# Nanobody swaps against tubulin-specific chaperone A

The target was tubulin-specific chaperone A from Acytosteliales.

Target sequence: MVLVSKSSTLASDLNRNLKVKIDSLKRLEKDYKYYQKELEEQKNTVQQFKNDSTKDEYDVKKQVEILDENKTMIIDTVKRLTDSVNILTDFLDDNQDKTESLEQYNEALELVERLYSEYLDGN

Starting nanobody, numbered sequentially along the chain: EVQLQASGGGFVQPGGSLRLSCAASGSTSNSYSIGWFRQAPGKEREFVSAIFLRGSDASYYADSVKGRFTISRDNSKNTVYLQMNSLRAEDTATYYCAPGRGFRKEKSYSYWGQGTQVTVSS

Predicted starting complex, target first:
């Protein structure tokens, strides 16, 4: 590695790292929205089974177990989303002088602001 | 160069409340956030809370203060506040505010003033 080519290689690495972190967060946000929708659908299914005279206690119990699994997935996804936001913000903090020139820098700032405002507990 | 002045510290009993102010006398146009940090005697300065100066005024908190402290800014956006409720002895520290282009790491903030002392007597 020579000094002249070192700066372009560093910027390329930082661009790739930023893109990966942004894409990971977008995927986790999509997963969270999907699990929220799935949770609401499963709540309805449990209620439908409870009101259905053709469903026995075992049938209802199986649907409640699925509902409990859905709740666990939401908890896990919020934790993973929070951890990924912290990975991105630590990356930006650690590379502040270099990241402001990156193609997706403003997109990263907007994403972090939105995730804190809409999904993560700001207080 | 921006000038930030933290004020509002004092003595309070455990369980009490205080409201700190961070007022800017100049422009913060090159900063994305205002952060609160604190330093107890013999300890390193640690992150408390920050608020974005952009759009939604989104805010975030250290785990140790979440649910007890609320950061906000007024309609003029020249002053940032830290409302501290349910105060504990471990909240005793000098509290600093600083502008920055970052999030929860001290190195992304600059122009540290003298701070304001908060003492929670036990």
């Amino acid at each position: 590695m020579v000094l002249v080519s070192k700066s372009s290689t560093l910027a390329s690495d930082l661009n790739r790292n930023l893109k990966v972190k942004i894409d990971s967060l977008k995927r986790l946000e999509k997963d969270y929205k999907y699990y929220q929708k799935e949770l609401e659908e499963q709540k309805n299914t449990v209620q439908q089974f409870k009101n259905d005279s053709t469903k026995d206690e075992y049938d209802v119990k199986k649907q409640v177990e699925i509902l409990d699994e859905n709740k666990t997935m939401i908890i896990d996804t919020v934790k993973r989303l929070t951890d990924s936001v912290n990975i991105l913000t630590d990356f930006l903090d650690d590379n502040q002088d270099k990241t402001e020139s990156l193609e997706q820098y403003n997109e990263a700032l907007e994403l972090v602001e939105r995730l804190y405002s809409e999904y993560l507990d700001g207080n | 160069e921006v000038q930030l002045q933290a004020s509002g510290g004092g003595f309070v009993q455990p369980g009490g409340s205080l409201r700190l102010s961070c007022a800017a006398s100049g422009s913060t146009s090159n900063s994305y956030s205002i952060g609160w940090f604190r330093q107890a005697p013999g300890k390193e300065r640690e992150f408390v809370s920050a608020i974005f100066l952009r759009g939604s005024d989104a805010s975030y908190y250290a785990d140790s203060v979440k649910g007890r402290f609320t950061i906000s800014r007024d309609n003029s956006k020249n002053t940032v506040y830290l409302q501290m409720n349910s105060l504990r002895a471990e909240d005793t520290a000098t509290y600093y505010c600083a502008p920055g282009r970052g999030f929860r790491k001290e190195k992304s903030y600059s122009y540290w003033g003298q701070g304001t002392q908060v003492t929670v007597s036990s």

Every structure and effect on binding described here was predicted by computation, and none was measured.

## 1. A58V, S59N, K105N

The first variant combined A58V and S59N in CDR2 with K105N in CDR3, and computed binding went down against the starting nanobody, which remained the reference. V58 sat more snugly on target E113 and Y116, while position 59 stayed peripheral. N105 kept a backbone hydrogen bond to target D93, but lost contact with D90 and traded the salt bridge to D94 for a hydrogen bond. That may have cost more than valine gained, though no swap was isolated.

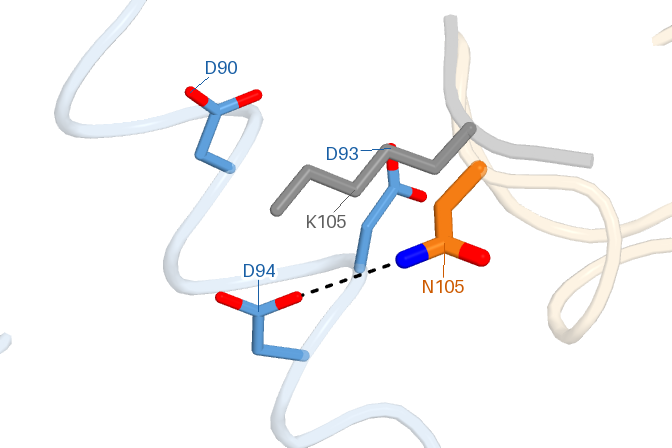
K105N beside target D90, D93 and D94, with the old side chain gray, the new one orange and target residues blue. Each close-up shows one of several predicted models, with close polar atoms joined by dashes; some don't hold up in repeat predictions, and the text doesn't count them.

## 2. F103Y

F103Y in CDR3 was predicted to be severely damaging. F103 had nestled among target T89, L92, D93, L109 and V112, with its backbone hydrogen-bonded to D93. The variant could not be placed reliably, plausibly because this largely nonpolar patch had no room or partner for a hydroxyl.

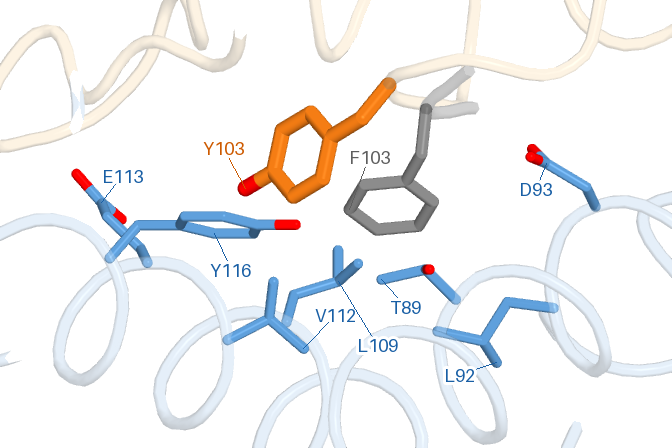
F103Y overlaid on the reference pose, with target T89, L92, D93, L109, V112, E113 and Y116.

## 3. S59T

S59T in CDR2 left computed binding about level and was not kept. Serine had grazed target Y116 and G122, and threonine grazed Y116 and D121, so the extra methyl probably had little to press against. Elsewhere, target V112 gained contact with binder Y60 and lost it with F103.

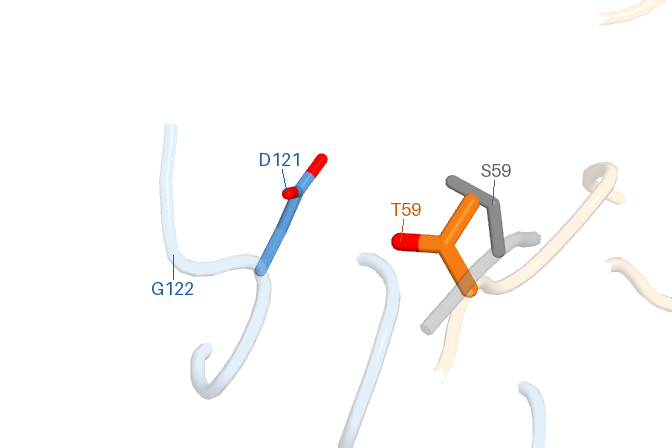
S59T near target D121 and G122.

## 4. D57G, A58S, K107S

With D57G and A58S in CDR2 and K107S in CDR3, the variant underperformed badly in silico. Binder D57 and A58 had only brushed the target helix around E113, whereas K107 had formed a salt bridge with target D94. No dependable complex emerged. The lost charge pair or a more flexible CDR2 could have contributed.

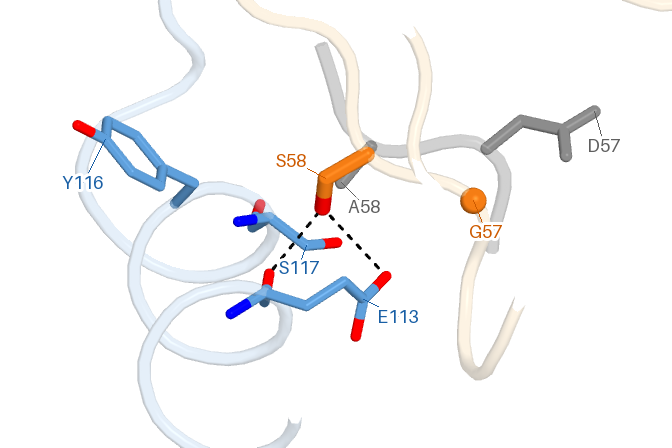
A58S and D57G beside target E113, Y116 and S117.

## 5. K105I

Computed binding fell sharply with K105I in CDR3. Lysine had stretched across target D90, D93 and D94, pairing its charge with D94, and the variant had no trustworthy pose. A branched side chain with no polar group may have suited this acidic surface poorly.

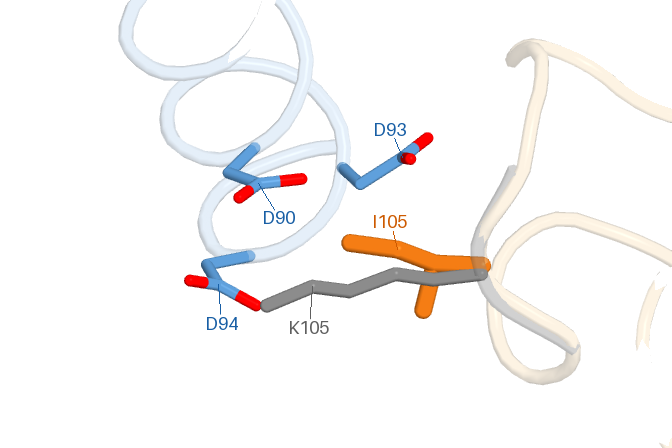
K105I overlaid on the reference pose, with target D90, D93 and D94.

## 6. K107S

On its own, the CDR3 swap K107S underperformed the reference in silico. Serine lost the salt bridge to target D94 and merely skimmed D93, and binder K105 also stopped packing against D94. Lysine's reach and charge therefore seemed useful here. The drop was smaller than in variant 4, suggesting that the CDR2 swaps had added to the damage there.

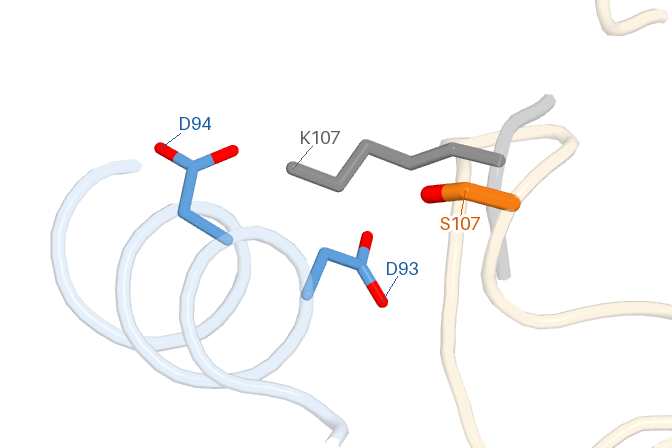
K107S next to target D93 and D94.

## 7. R54G

R54G in CDR2 was predicted to be tolerated, with no real change, and the reference stayed as it was. Arginine had made only glancing contact with target L109, E110 and E113, so there was probably little to lose. Glycine still brushed E113, and binder A58 settled against target Y116.

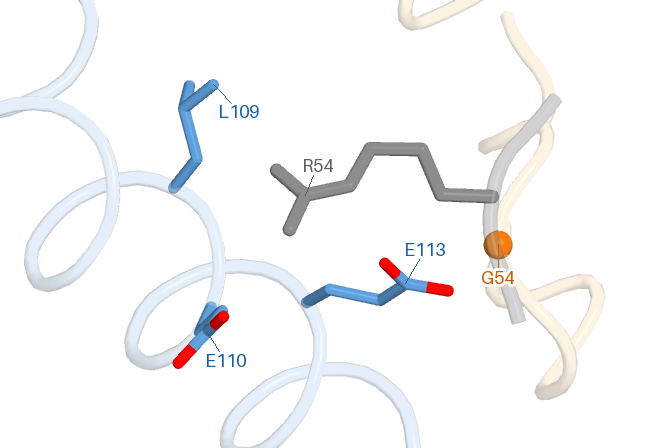
R54G near target L109, E110 and E113.

## 8. Y32I, S56N, S108T

Y32I in CDR1, S56N in CDR2 and S108T in CDR3 together raised computed binding, and this variant became the reference. I32 rested on target L109, as tyrosine had. N56 gave up serine's hydrogen bonds to target E113 and only grazed S117. T108 packed against target D93 and Q96, where serine had made hydrogen bonds, while binder K105 lost its packing on D90 and D94.

These mixed changes did not clearly explain the gain, and no single swap could be credited.

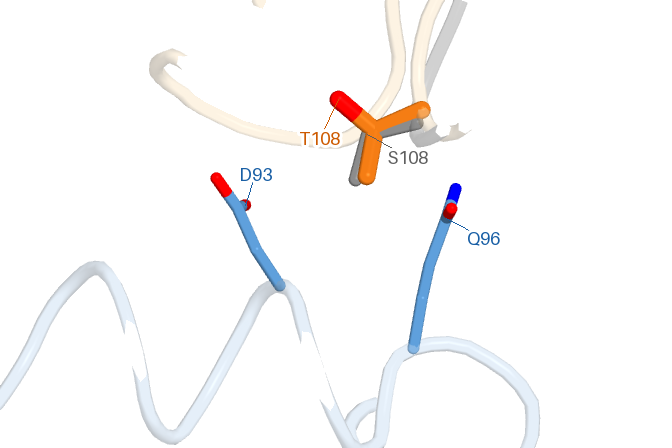
S108T beside target D93 and Q96.

## 9. R104N

R104N in CDR3 sent computed binding far below the new reference. Both residues hydrogen-bonded to target D93 through the backbone, so the contacts did not explain the loss. Arginine had paired with target D90 in the starting nanobody, and it may still have supplied longer-range attraction or supported the loop's shape.

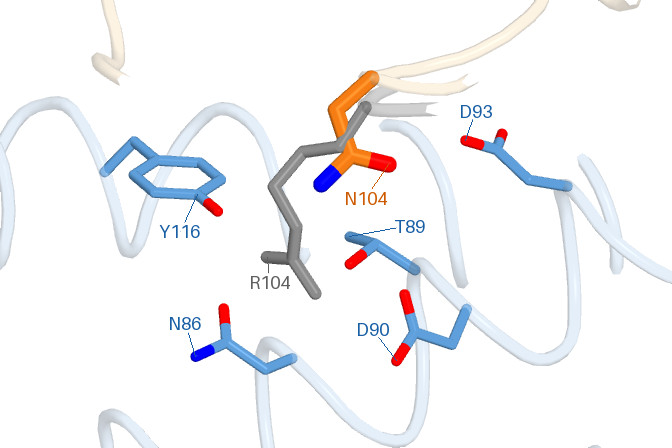
R104N with target N86, T89, D90, D93 and Y116.

## 10. F52L, F103Y, K105L

Combining F52L in CDR2 with F103Y and K105L in CDR3 was predicted to be highly damaging. In the reference, F52 lay against target E113 and Y116, F103 occupied the nonpolar patch, and K105 paired with target D94. The variant found no convincing placement. F103Y alone had been enough for such a loss, so little could be inferred about either leucine.

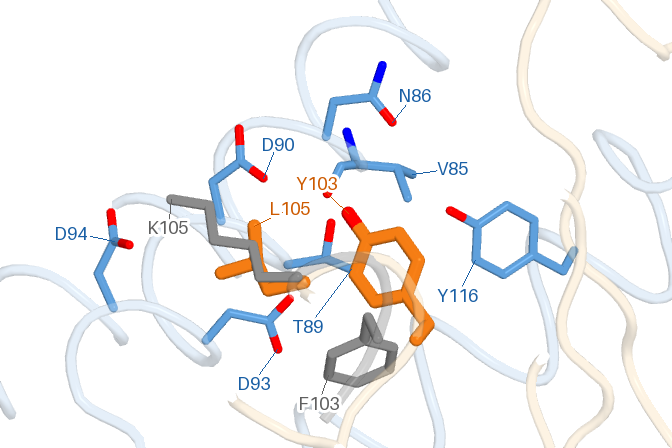
F103Y and K105L overlaid on the reference pose, with target V85, N86, T89, D90, D93, D94 and Y116.

## 11. K105Y

Computed binding held roughly steady with K105Y in CDR3, which was not carried forward. Tyrosine lost the salt bridge to target D94, but lay along D90, D93 and D94 and kept the backbone hydrogen bond to D93. Binder R101 also gained contact with target Q96. Broader packing from a long side chain with a polar tip may have offset the missing charge, which isoleucine apparently could not do in the starting nanobody.

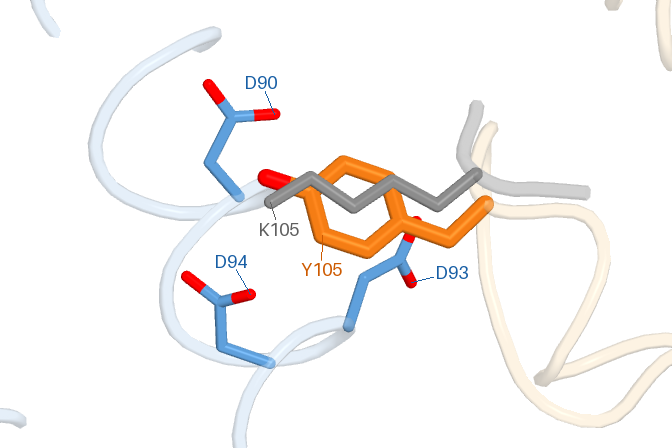
K105Y beside target D90, D93 and D94.

## 12. R54F

The CDR2 swap R54F outperformed the reference in silico and was adopted. Arginine in this background had formed a salt bridge with target E113. Phenylalanine instead leaned on both L109 and E113, and the backbones of binder D57 and A58 gained hydrogen bonds to E113. The ring probably covered the leucine and the glutamate's carbon stem, seating the loop well enough to outweigh the lost charge pair.

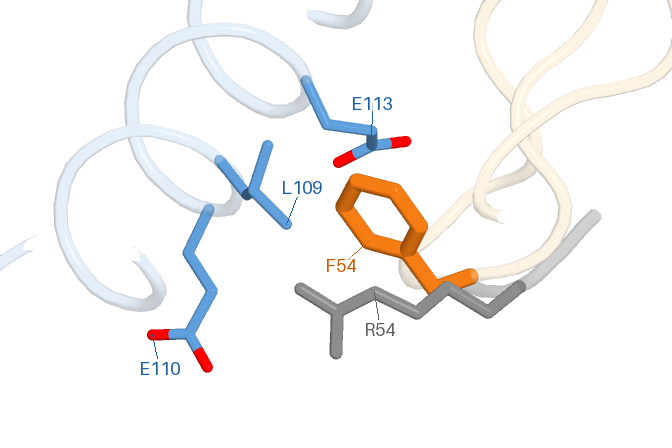
R54F near target L109, E110 and E113.

## 13. G102A

G102A in CDR3 brought computed binding down steeply from the updated reference. Glycine had scarcely met target D93, yet the alanine variant could not be docked with confidence. Direct contacts offered no explanation, but the loop may have needed glycine's small size or backbone freedom to position the neighbouring F103.

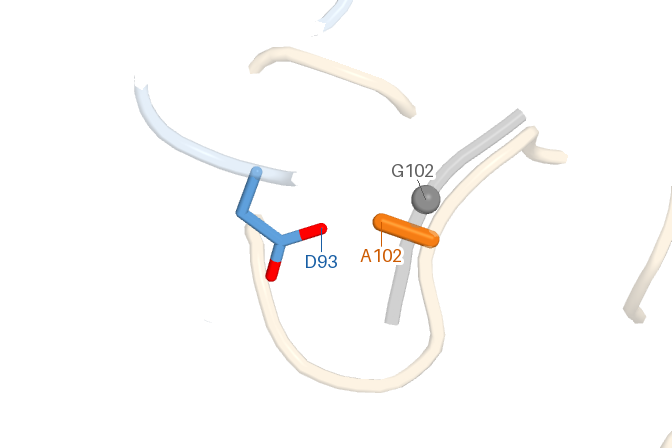
G102A overlaid on the reference pose, with target D93.

## 14. G55Y, R101K, F103Y

A variant carrying G55Y in CDR2 with R101K and F103Y in CDR3 greatly underperformed in silico. G55 had been at the fringe of target E113, R101 had formed a salt bridge with target E100, and F103 had filled its usual patch. No reliable pose remained. F103Y was again the likeliest cause, leaving the effects of the other swaps unknown.

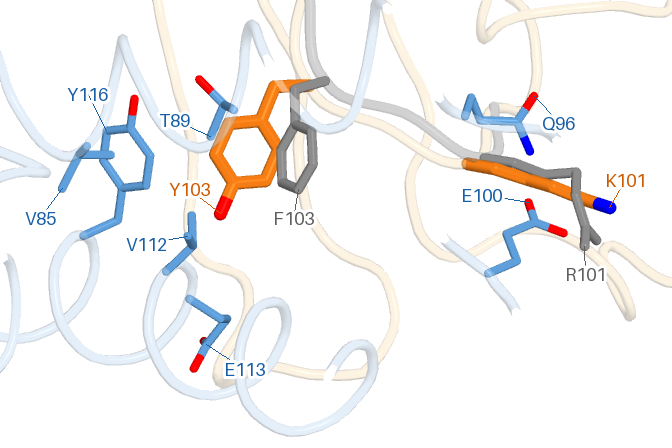
F103Y and R101K overlaid on the reference pose, with target V85, T89, Q96, E100, V112, E113 and Y116.

## 15. R104Q

R104Q in CDR3 was predicted to be very damaging. Glutamine lost the backbone hydrogen bond to target D93 and made no lasting contact of its own. The nanobody shifted, and its S59 lost a backbone hydrogen bond to target D121. As with asparagine, a neutral amide seemed unable to stand in for arginine's charge or length.

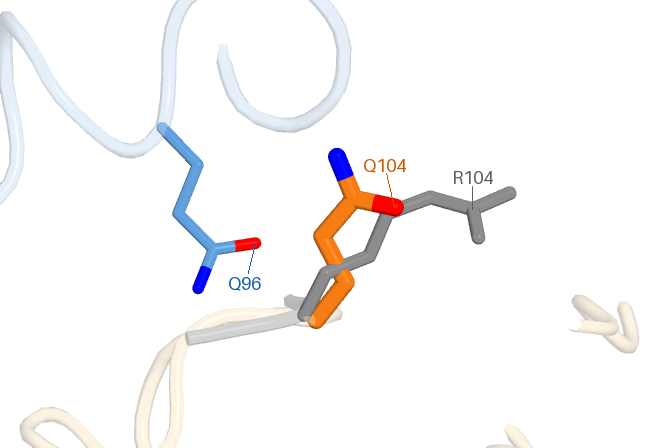
R104Q near target Q96, with the reference binder overlaid on the new pose.

## The final design and what the predictions favored

The best design was variant 12, carrying Y32I, R54F, S56N and S108T. Its computed binding was far above that of the starting nanobody, and its interface was predicted with moderate confidence.

Final sequence: EVQLQASGGGFVQPGGSLRLSCAASGSTSNSISIGWFRQAPGKEREFVSAIFLFGNDASYYADSVKGRFTISRDNSKNTVYLQMNSLRAEDTATYYCAPGRGFRKEKTYSYWGQGTQVTVSS

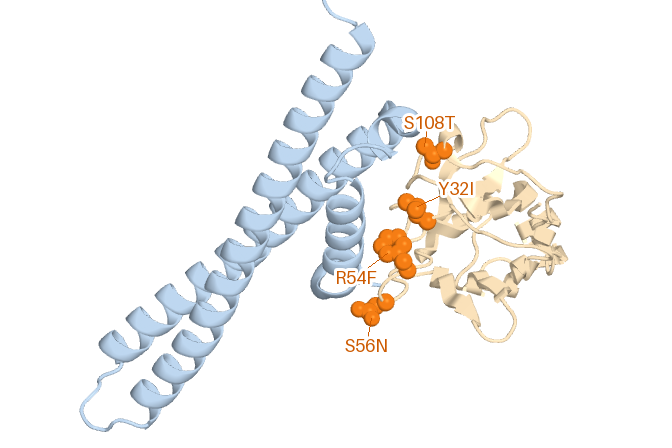
The final complex, with the target pale blue, the binder pale orange and side chains that differ from the start as orange spheres.

The predictions favored a CDR3 that set F103 into the patch around target L92, L109 and V112, flanked by glycine at 102 and arginine at 104. The backbone of binder residues 103 to 105 hydrogen-bonded to target D93. Basic side chains suited the acidic surroundings, with R101 reaching target E100, and K105 and, in the starting pose, K107 reaching D94. Binder position 105 also accepted tyrosine.

In CDR2, the favored design laid aromatic rings along the target helix bearing L109, E113 and Y116. Phenylalanine outperformed arginine at 54, while F52 was never tested alone, and the loop's backbone held target E113. I32, N56 and T108 were predicted to be advantageous only as a set.

The predictions argued against a hydroxyl on the ring at binder position 103, alanine at 102, neutral amides at 104, isoleucine at 105 and serine at 107.